# Side-chain swaps in a nanobody against RsfS

The target is the ribosomal silencing factor RsfS from Lachnospiraceae.

Target sequence: MEKEESRKLAAIAVGALEDKLGRDIKVIEIDEISPLADYFVIATGRNVNQTDAMVEATMEAAEKAGFSPDHIEGHKNGNWTLIDFKGVVVHVFDEEARGFYDLDRIWKDGKQIEPDEL

Starting nanobody, numbered sequentially along the chain: EVQLVESGGGQVETGGSLRLSCQASGSTSSIMLTAWFRQRPGKEREFVATIYIGTGLTTYGSSVKGRFTISRDNAKSTVYLQMNSLKPEDTAVYYCYAALLYGHSWGQGTQVTVSS

Predicted complex (target, then binder):
């Protein structure tokens, strides 16, 4: 996936997550710290119903734009879902999981981008 | 429910190489990612590298990119860290970390010492 396509997909994912009232949405440019992906998109939902809706909206919006997920982990568990589109990896957490895994340390060397600057 | 055991640490000279292993046991199918962290003397624990178990996606800390390679052997439930071109500032205790669908686990750590 070309980086320009990855940026377009990241913007689509942010839009879908915002449409479902996702919280704490972060975009991290990771192409300098990962050989295969360009962006992480990270969001938080309040409960399993909201995280499910956020995941489904993201996949639907991506599919309409011609992007299919390569891999999905944790679908319908509610606490942590990972959607891998190759150039973009979307993480949807509930509030407890977002703070639990301390993933900000894992990703701190990436470049944080304001979602509206995509 | 997941136990992690690191191995492969030791002493090596500047410019040398080591390979660390992290073997997982227990409910290993619940692992979303495995990462290496390190704690240098007098410093906070810092991120080194991660691998997503299902996708194989990798990320690296900027201080180790190009020198370290994380990889996996899912049949053995093992994740490796190949460390090349080692420097004295790579001296640290290296910890394996697994983020699970419901929880996380840390290994006990393995010492890496890089001498001048």
């Amino acid at each position: 996936m070309e980086k320009e396509e990855s940026r377009k997909l990241a913007a689509i994912a942010v839009g879908a997550l915002e449409d479902k009232l996702g919280r704490d949405i972060k975009v991290i440019e990771i192409d300098e710290i990962s050989p295969l992906a360009d962006y992480f998109v990270i969001a938080t939902g309040r409960n399993v119903n909201q995280t499910d809706a956020m995941v489904e909206a993201t996949m639907e919006a991506a599919e309409k734009a011609g992007f299919s997920p390569d891999h999905i982990e944790g679908h319908k568990n509610g606490n942590w879902t990972l959607i891998d589109f190759k150039g973009v990896v979307v993480h949807v957490f509930d509030e407890e999981a977002r703070g639990f895994y301390d993933l900000d340390r894992i990703w701190k060397d990436g470049k944080q981008i304001e979602p509206d600057e995509l | 429910e997941v136990q992690l055991v690191e191995s492969g640490g030791g002493q090596v000279e500047t410019g040398g190489s080591l390979r660390l292993s992290c073997q997982a046991s227990g409910s290993t199918s619940s692992i979303m990612l495995t990462a290496w962290f390190r704690q240098r003397p007098g410093k906070e624990r810092e991120f080194v590298a991660t691998i997503y178990i299902g996708t194989g996606l990798t990320t690296y800390g900027s201080s180790v990119k190009g020198r370290f390679t994380i990889s996996r052997d899912n049949a053995k439930s093992t994740v490796y860290l190949q460390m090349n071109s080692l420097k004295p500032e790579d001296t640290a205790v290296y910890y394996c970390y697994a983020a699970l669908l419901y929880g996380h686990s840390w290994g006990q750590g393995t010492q890496v010492t890089v001498s001048s």

Every structure and binding outcome described here is a computational prediction rather than a measurement.

## 1. Leu100→Asp, Leu101→Trp and His104→Tyr

In the binder's CDR3, Leu100 and Leu101 make backbone hydrogen bonds to target Tyr101, Leu101 also bonds to target Asn79, and His104 rests on target Phe100. With all three swapped, predicted binding is much weaker. The model cannot place the binder reliably, and no single swap can be blamed.

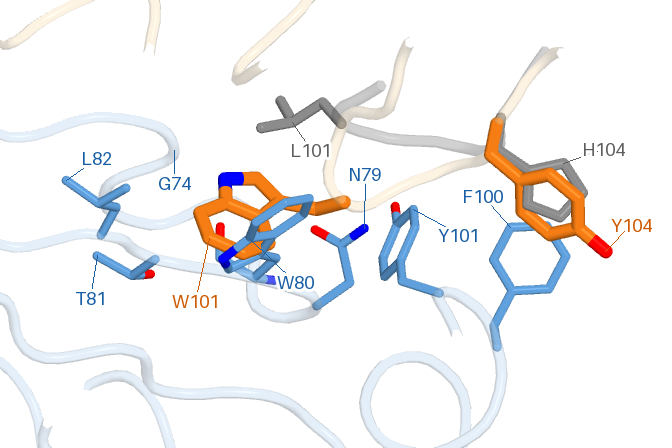
Leu101→Trp and His104→Tyr are overlaid on the earlier pose near target Trp80, Phe100 and Tyr101, with old side chains gray, new ones orange and target residues blue. These views use one predicted model apiece and draw its polar contacts as dashes; the discussion ignores those that don't recur across predictions.

## 2. Thr58→Leu

Thr58 in CDR2 hydrogen-bonds through its backbone to target Ser34. Leucine here is predicted to weaken binding. It keeps that bond and adds packing on target Pro35, while binder Tyr52 loses its hydrogen bond to target His91. These small shifts do not clearly explain the decline.

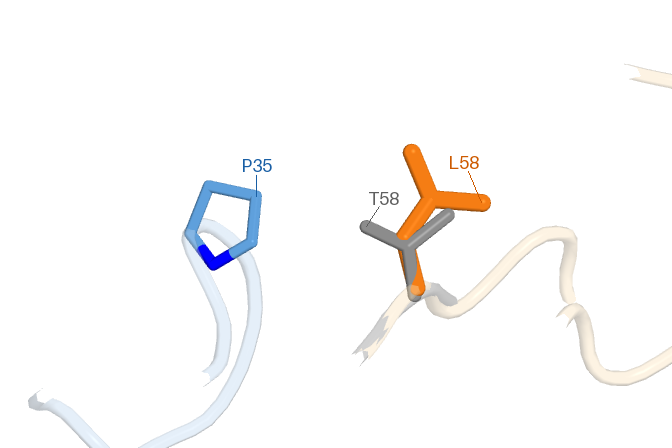
Thr58→Leu is shown beside target Pro35.

## 3. Tyr97→Lys

Tyr97, at the base of CDR3, only grazes target Tyr101 and Ile106. The lysine design is far less likely to bind, by the model, and has no dependable placement. The ring may support the loop, or a charge may be unwelcome beside these largely nonpolar residues.

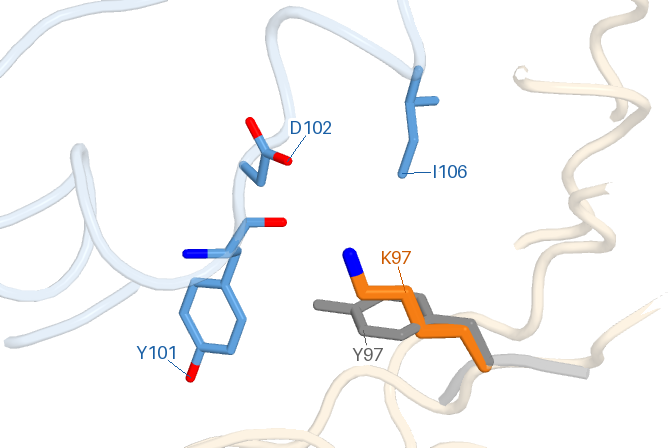
Tyr97→Lys is overlaid on the earlier pose near target Tyr101, Asp102 and Ile106.

## 4. Tyr52→Asp, Thr59→Phe and His104→Met

Tyr52 in CDR2 lies against target Phe40, Leu82 and His91 and hydrogen-bonds to the histidine. Binder Thr59 also touches target Phe40, and His104 in CDR3 meets target Phe100. The swaps are predicted to weaken binding sharply, leaving the arrangement unresolved. Aspartate in a nonpolar site is a plausible cause, though it is not isolated here.

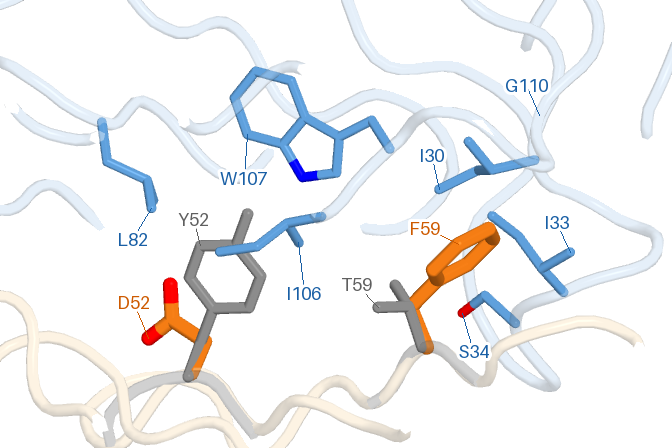
Thr59→Phe and Tyr52→Asp are overlaid on the earlier pose near target Ile33, Leu82 and Trp107.

## 5. Met32→Asn

Met32 in CDR1 lies against target Glu73 and Trp80. With asparagine, predicted binding is much weaker and no convincing complex forms. A short polar amide probably cannot cover the tryptophan as flexible, nonpolar methionine does.

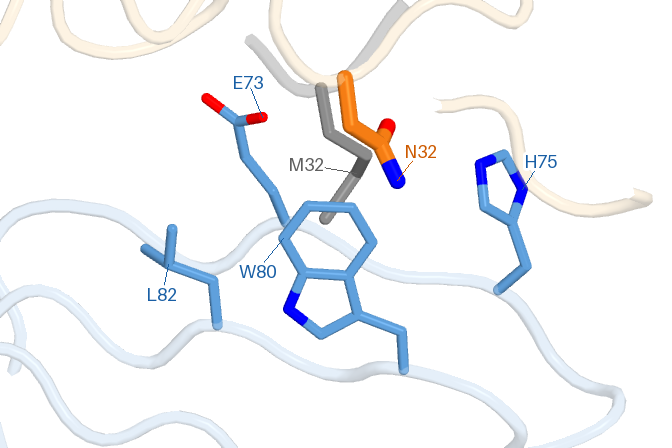
Met32→Asn is shown with target Glu73, His75, Trp80 and Leu82.

## 6. Thr58→Trp, Leu100→Tyr and Tyr102→Ser

Binder Thr58 and Leu100 make backbone hydrogen bonds to target Ser34 and Tyr101, respectively. Tyr102 in CDR3 brushes target Asn77, Asn79 and Tyr101. Predicted binding is stronger, and this design becomes the incumbent with all three swaps.

Both backbone bonds survive, Trp58 packs on target Pro35, and Ser102 makes only faint contact. Binder Tyr52 and Leu57 now reach target Trp107. Binder Thr59 takes over from Tyr60 in bonding to the backbone of target Ile33, while Ser62 loses its backbone bond to target Asp109. CDR2 may sit more snugly, but the credit cannot be divided among the swaps.

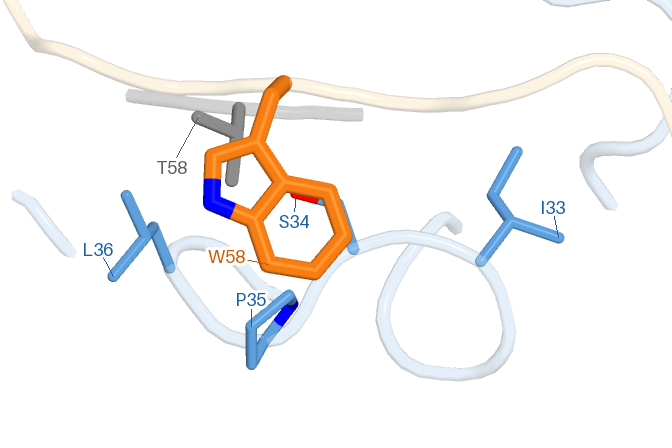
Thr58→Trp is shown with target Ile33, Ser34, Pro35 and Leu36.

## 7. Gly54→Ile, Thr55→Gly and Gly56→Gln

At the CDR2 tip, Gly54 skims target His71 and Glu73, Thr55 packs on target His71 and Asp84, and Gly56 skims target Leu36. The model finds this design much less likely to bind and cannot settle on a position for it. Moving the glycines may distort the turn, and the threonine's packing is removed as well.

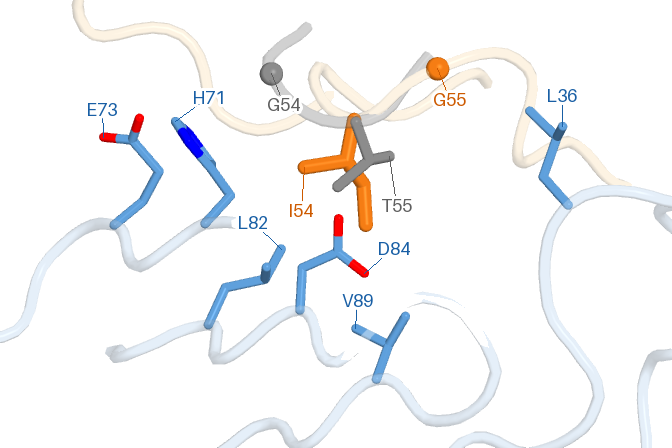
Gly54→Ile and Thr55→Gly are shown near target His71, Glu73 and Asp84.

## 8. Leu33→Ile, Leu57→Met and Trp58→Val

Leu33 in CDR1 touches target Trp80, Leu57 in CDR2 touches target Phe40 and Trp107, and Trp58 bonds to target Ser34 and covers Pro35. Together, the swaps are predicted to weaken binding greatly, with no trustworthy complex. All the replacements are hydrophobic, so shape probably matters at one or more of these sites.

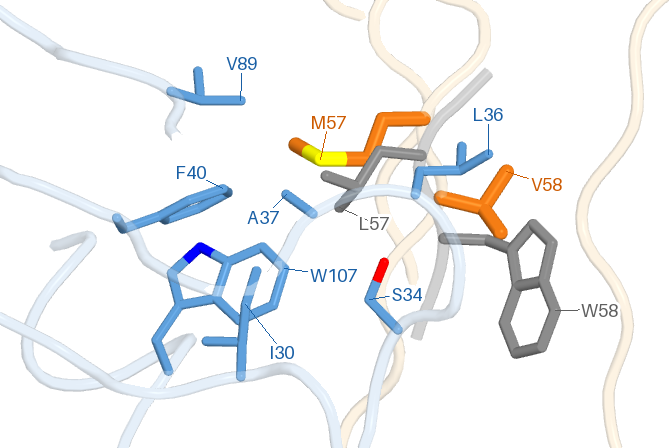
Leu57→Met and Trp58→Val are shown near target Ser34, Phe40 and Trp107.

## 9. Tyr52→Asp

The incumbent's Tyr52 packs among target Phe40, Leu82, His91 and Trp107, hydrogen-bonding to the last two. With aspartate alone, predicted binding is far weaker and the binder's placement is uncertain. A short carboxylate probably leaves this pocket unfilled and is costly to bury. The swap could by itself account for design 4.

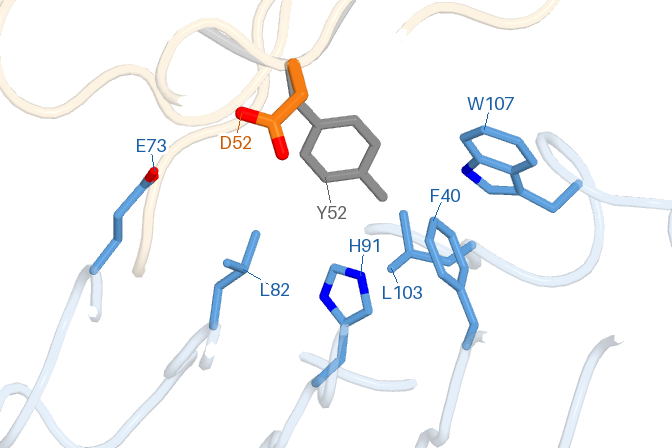
Tyr52→Asp is overlaid on the earlier pose near target Phe40, Leu82, His91 and Trp107.

## 10. Leu33→Thr

Binder Leu33 rests on target Trp80. Threonine makes the design much less likely to bind, by the model. It scarcely reaches the indole, and binder Tyr52 loses its hydrogen bond to target His91. Leucine's length and nonpolar tip appear important for covering the ring.

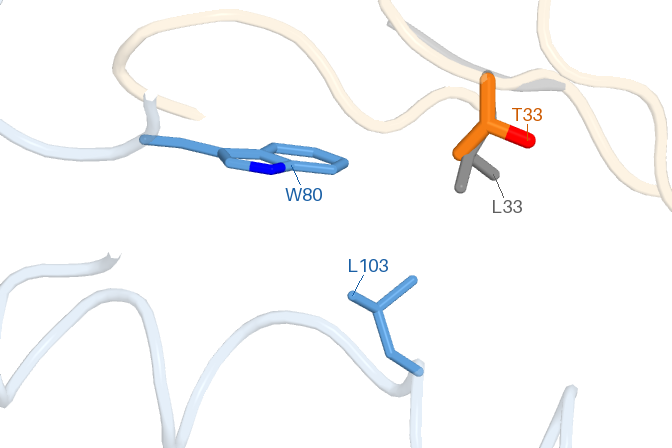
Leu33→Thr is shown with target Trp80 and Leu103.

## 11. Ser102→Tyr

Ser102 in CDR3 makes only light contact with target Asn79 and Tyr101. Restoring the original tyrosine is predicted to strengthen binding, giving a new incumbent that retains Trp58 and Tyr100.

Tyr102 packs on target Gly78 and Asn79 and makes backbone hydrogen bonds to target Asn79 and Tyr101. Binder Leu101 also gains contact with target Gly78. A broad ring can lie close to a glycine, which may help seat CDR3. Design 6 thus seems to have improved despite its serine.

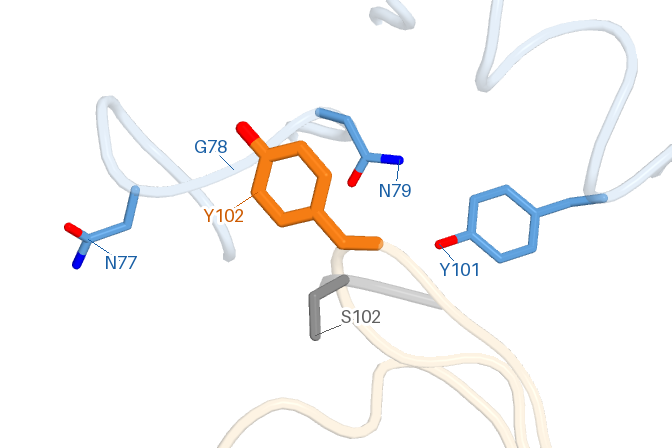
Ser102→Tyr is shown with target Asn77, Gly78, Asn79 and Tyr101.

## 12. Leu33→Glu, Gly54→Arg and Gly103→Tyr

Binder Leu33 now touches target Trp80 and Ile106, Gly54 skims target His71 and Glu73, and Gly103 in CDR3 makes a backbone bond to target Tyr101. Predicted binding is far weaker, and no credible arrangement emerges. A charge at position 33 is suspect, given the threonine result, but either glycine swap could contribute.

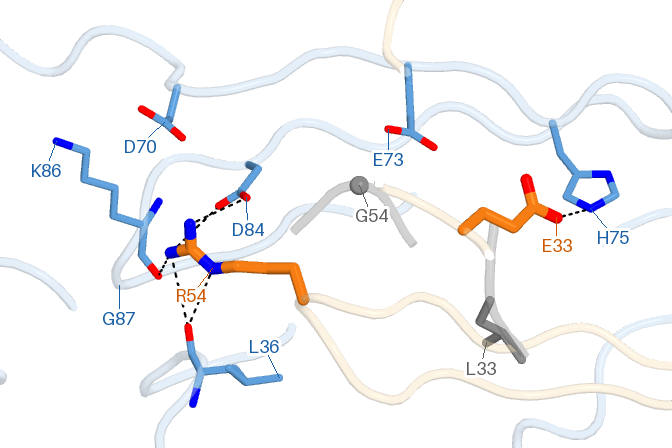
Leu33→Glu and Gly54→Arg are shown near target Glu73, His75 and Asp84.

## 13. Gly54→Asn

Gly54 in CDR2 lies just within reach of target His71 and Glu73. Asparagine leaves predicted binding essentially unchanged, so the incumbent keeps glycine. Asn54 packs on both residues and hydrogen-bonds to the glutamate, while binder Leu33 loses touch with target Ile106. Asparagine often suits turns, but its new bond may do little more than replace one to water.

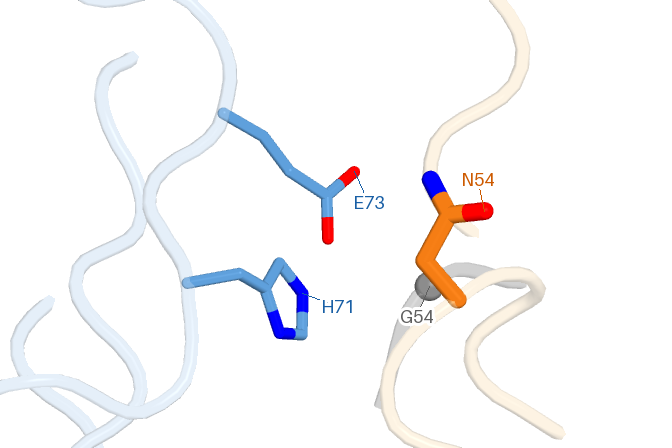
Gly54→Asn is shown with target His71 and Glu73.

## 14. Tyr100→His

Binder Tyr100 engages the target through a backbone hydrogen bond to Tyr101. With histidine, the design is less likely to bind, by the model. That bond persists, and binder Leu101 gains a backbone bond to target Asn79. However, Leu101 comes off target Gly78 and Trp80, and binder Tyr102 also leaves Gly78. The tyrosine may act indirectly by positioning its neighbors.

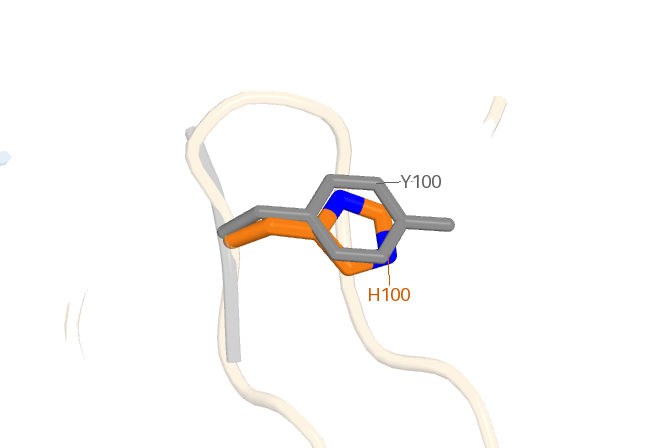
Tyr100→His is shown, with no target residue close enough to draw.

## 15. Tyr100→Arg

Arginine replaces the same CDR3 tyrosine, whose backbone bonds to target Tyr101. Predicted binding is weaker. The backbone bond again holds, and binder Tyr102 gains packing and a hydrogen bond at target Asn77. Meanwhile binder Leu101 loses target Gly78, and Leu33 loses target Ile106. As with histidine, a subtly reshaped loop is the likely cause.

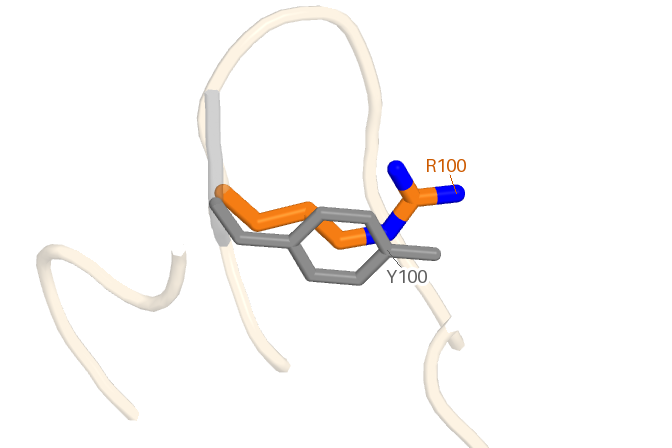
Tyr100→Arg is shown, with no target residue near enough to appear.

## 16. Gly54→Leu, Tyr100→Phe and Leu101→Ile

Binder Gly54 grazes target His71 and Glu73, Tyr100 bonds to target Tyr101, and Leu101 nestles against target Gly74, Gly78 and Trp80. The combination is predicted to weaken binding substantially.

Leu54 packs on target Glu73 and Phe100 keeps the backbone bond, but Ile101 trades leucine's contacts for target Asn77. Binder Tyr102 gains a bond to the backbone of that asparagine, and Leu33 leaves target Trp80. Uncovering the tryptophan may be the main cost, although no swap is isolated.

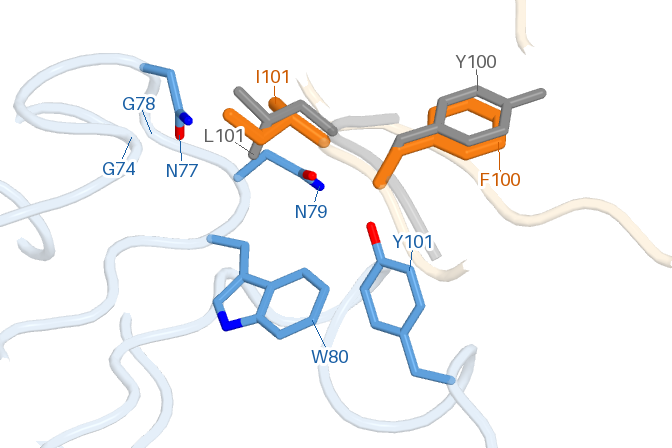
Leu101→Ile and Tyr100→Phe are shown near target Asn77, Gly78, Trp80 and Tyr101.

## 17. Leu57→Ala

Leu57 in CDR2 sits among target Ile30, Phe40 and Trp107. For the alanine design, predicted binding is much weaker and the model offers no reliable docking position. A methyl group probably leaves a cavity in this hydrophobic cluster.

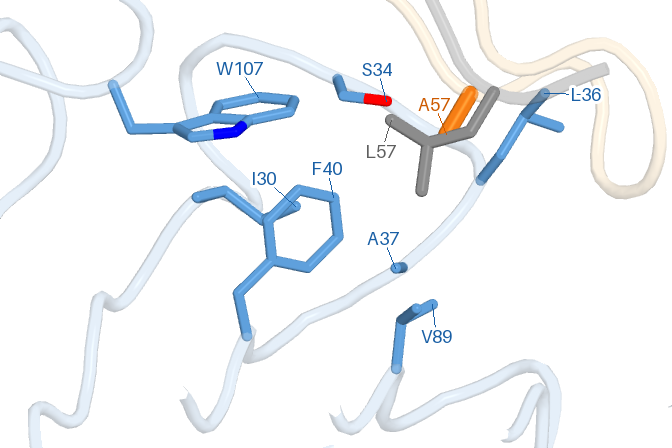
Leu57→Ala is shown near target Ile30, Phe40 and Trp107.

## 18. Thr55→Val

Binder Thr55 lies against target His71 and Asp84. The valine design is about as likely to bind, by the model, and the incumbent stays.

Val55 packs on target Leu82 and Asp84. Binder Arg45 and Phe47 gain contact with target Arg105, and Gly54 makes a backbone bond to target Glu73, while Tyr52 loses target Leu82 and His91. Valine's similar shape may preserve the turn, and the His91 hydrogen bond appears dispensable in this setting.

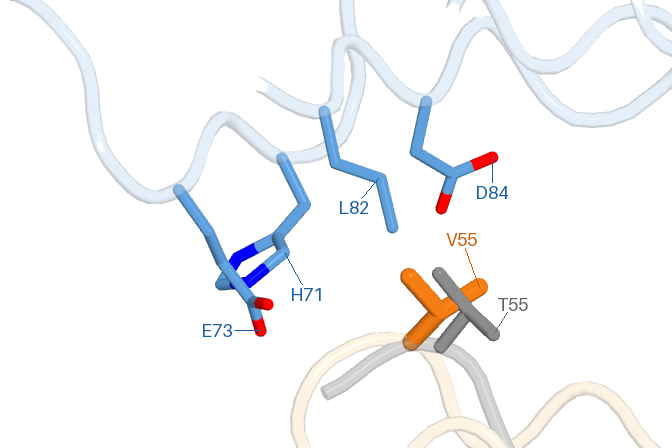
Thr55→Val is shown with target His71, Glu73, Leu82 and Asp84.

## 19. Leu101→Tyr

Leu101 in CDR3 fits against target Gly74, Gly78 and Trp80. Tyrosine is predicted to weaken binding. It hydrogen-bonds to the backbone of target Gly74 and packs on Gly74 and Asn77, but gives up Gly78 and Trp80. Binder Tyr102 also shifts from target Gly78 to Asn77. Leucine seems to fit this recess better, and the added polar bonds do not compensate.

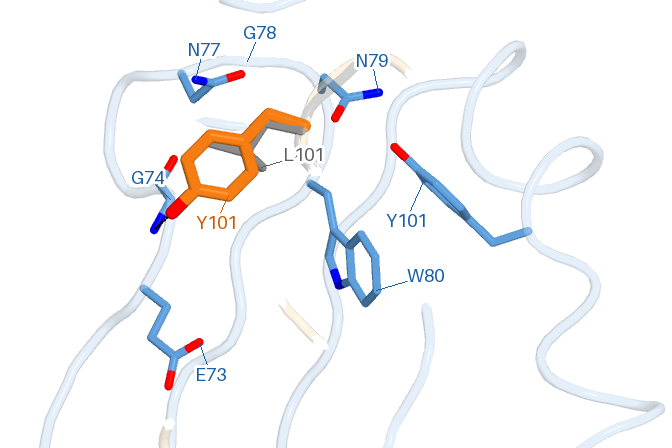
Leu101→Tyr is shown near target Gly74, Asn77, Gly78 and Trp80.

## What the predictions favor

The best design overall is design 11, which differs from the start only by Thr58→Trp and Leu100→Tyr. Its predicted binding is much stronger than the starting nanobody's, and its modelled interface carries moderate confidence.

Final sequence: EVQLVESGGGQVETGGSLRLSCQASGSTSSIMLTAWFRQRPGKEREFVATIYIGTGLWTYGSSVKGRFTISRDNAKSTVYLQMNSLKPEDTAVYYCYAAYLYGHSWGQGTQVTVSS

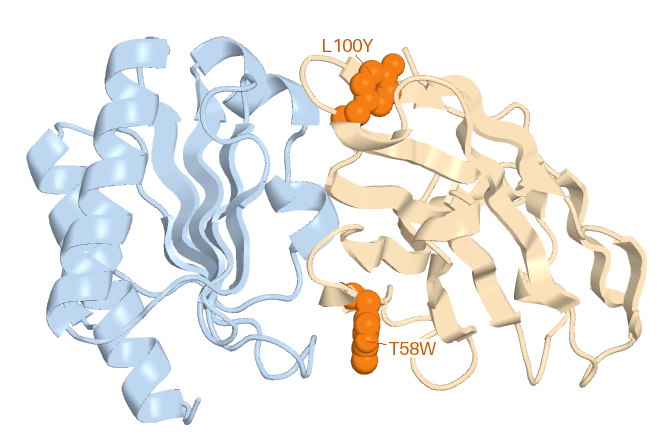
The final complex is shown with the target pale blue, the binder pale orange and the side chains that differ from the start as orange spheres.

The predictions favor close nonpolar packing around the target's two interface tryptophans. At target Trp80, they prefer binder Met32, Leu33 and Leu101. At target Phe40 and Trp107, they prefer a large aromatic at binder position 52 and a full-sized aliphatic chain at 57. Trp58 covers target Pro35, though its benefit is seen only together with Tyr100.

In CDR3, the model favors backbone hydrogen bonds to target Tyr101, along with tyrosines at binder positions 97, 100 and 102. Tyr102 lies on target Gly78 and Asn79, whereas Tyr97 and Tyr100 may mainly support the loop. The CDR2 tip is more tolerant, accepting asparagine at 54 or valine at 55 without a predicted gain.

The swaps to avoid, by these predictions, shorten the core hydrophobic side chains, put charge at binder positions 52 or 97, or draw CDR3 away from target Gly78 and Trp80. Extra hydrogen bonds at the rim are not predicted to make up for that lost packing.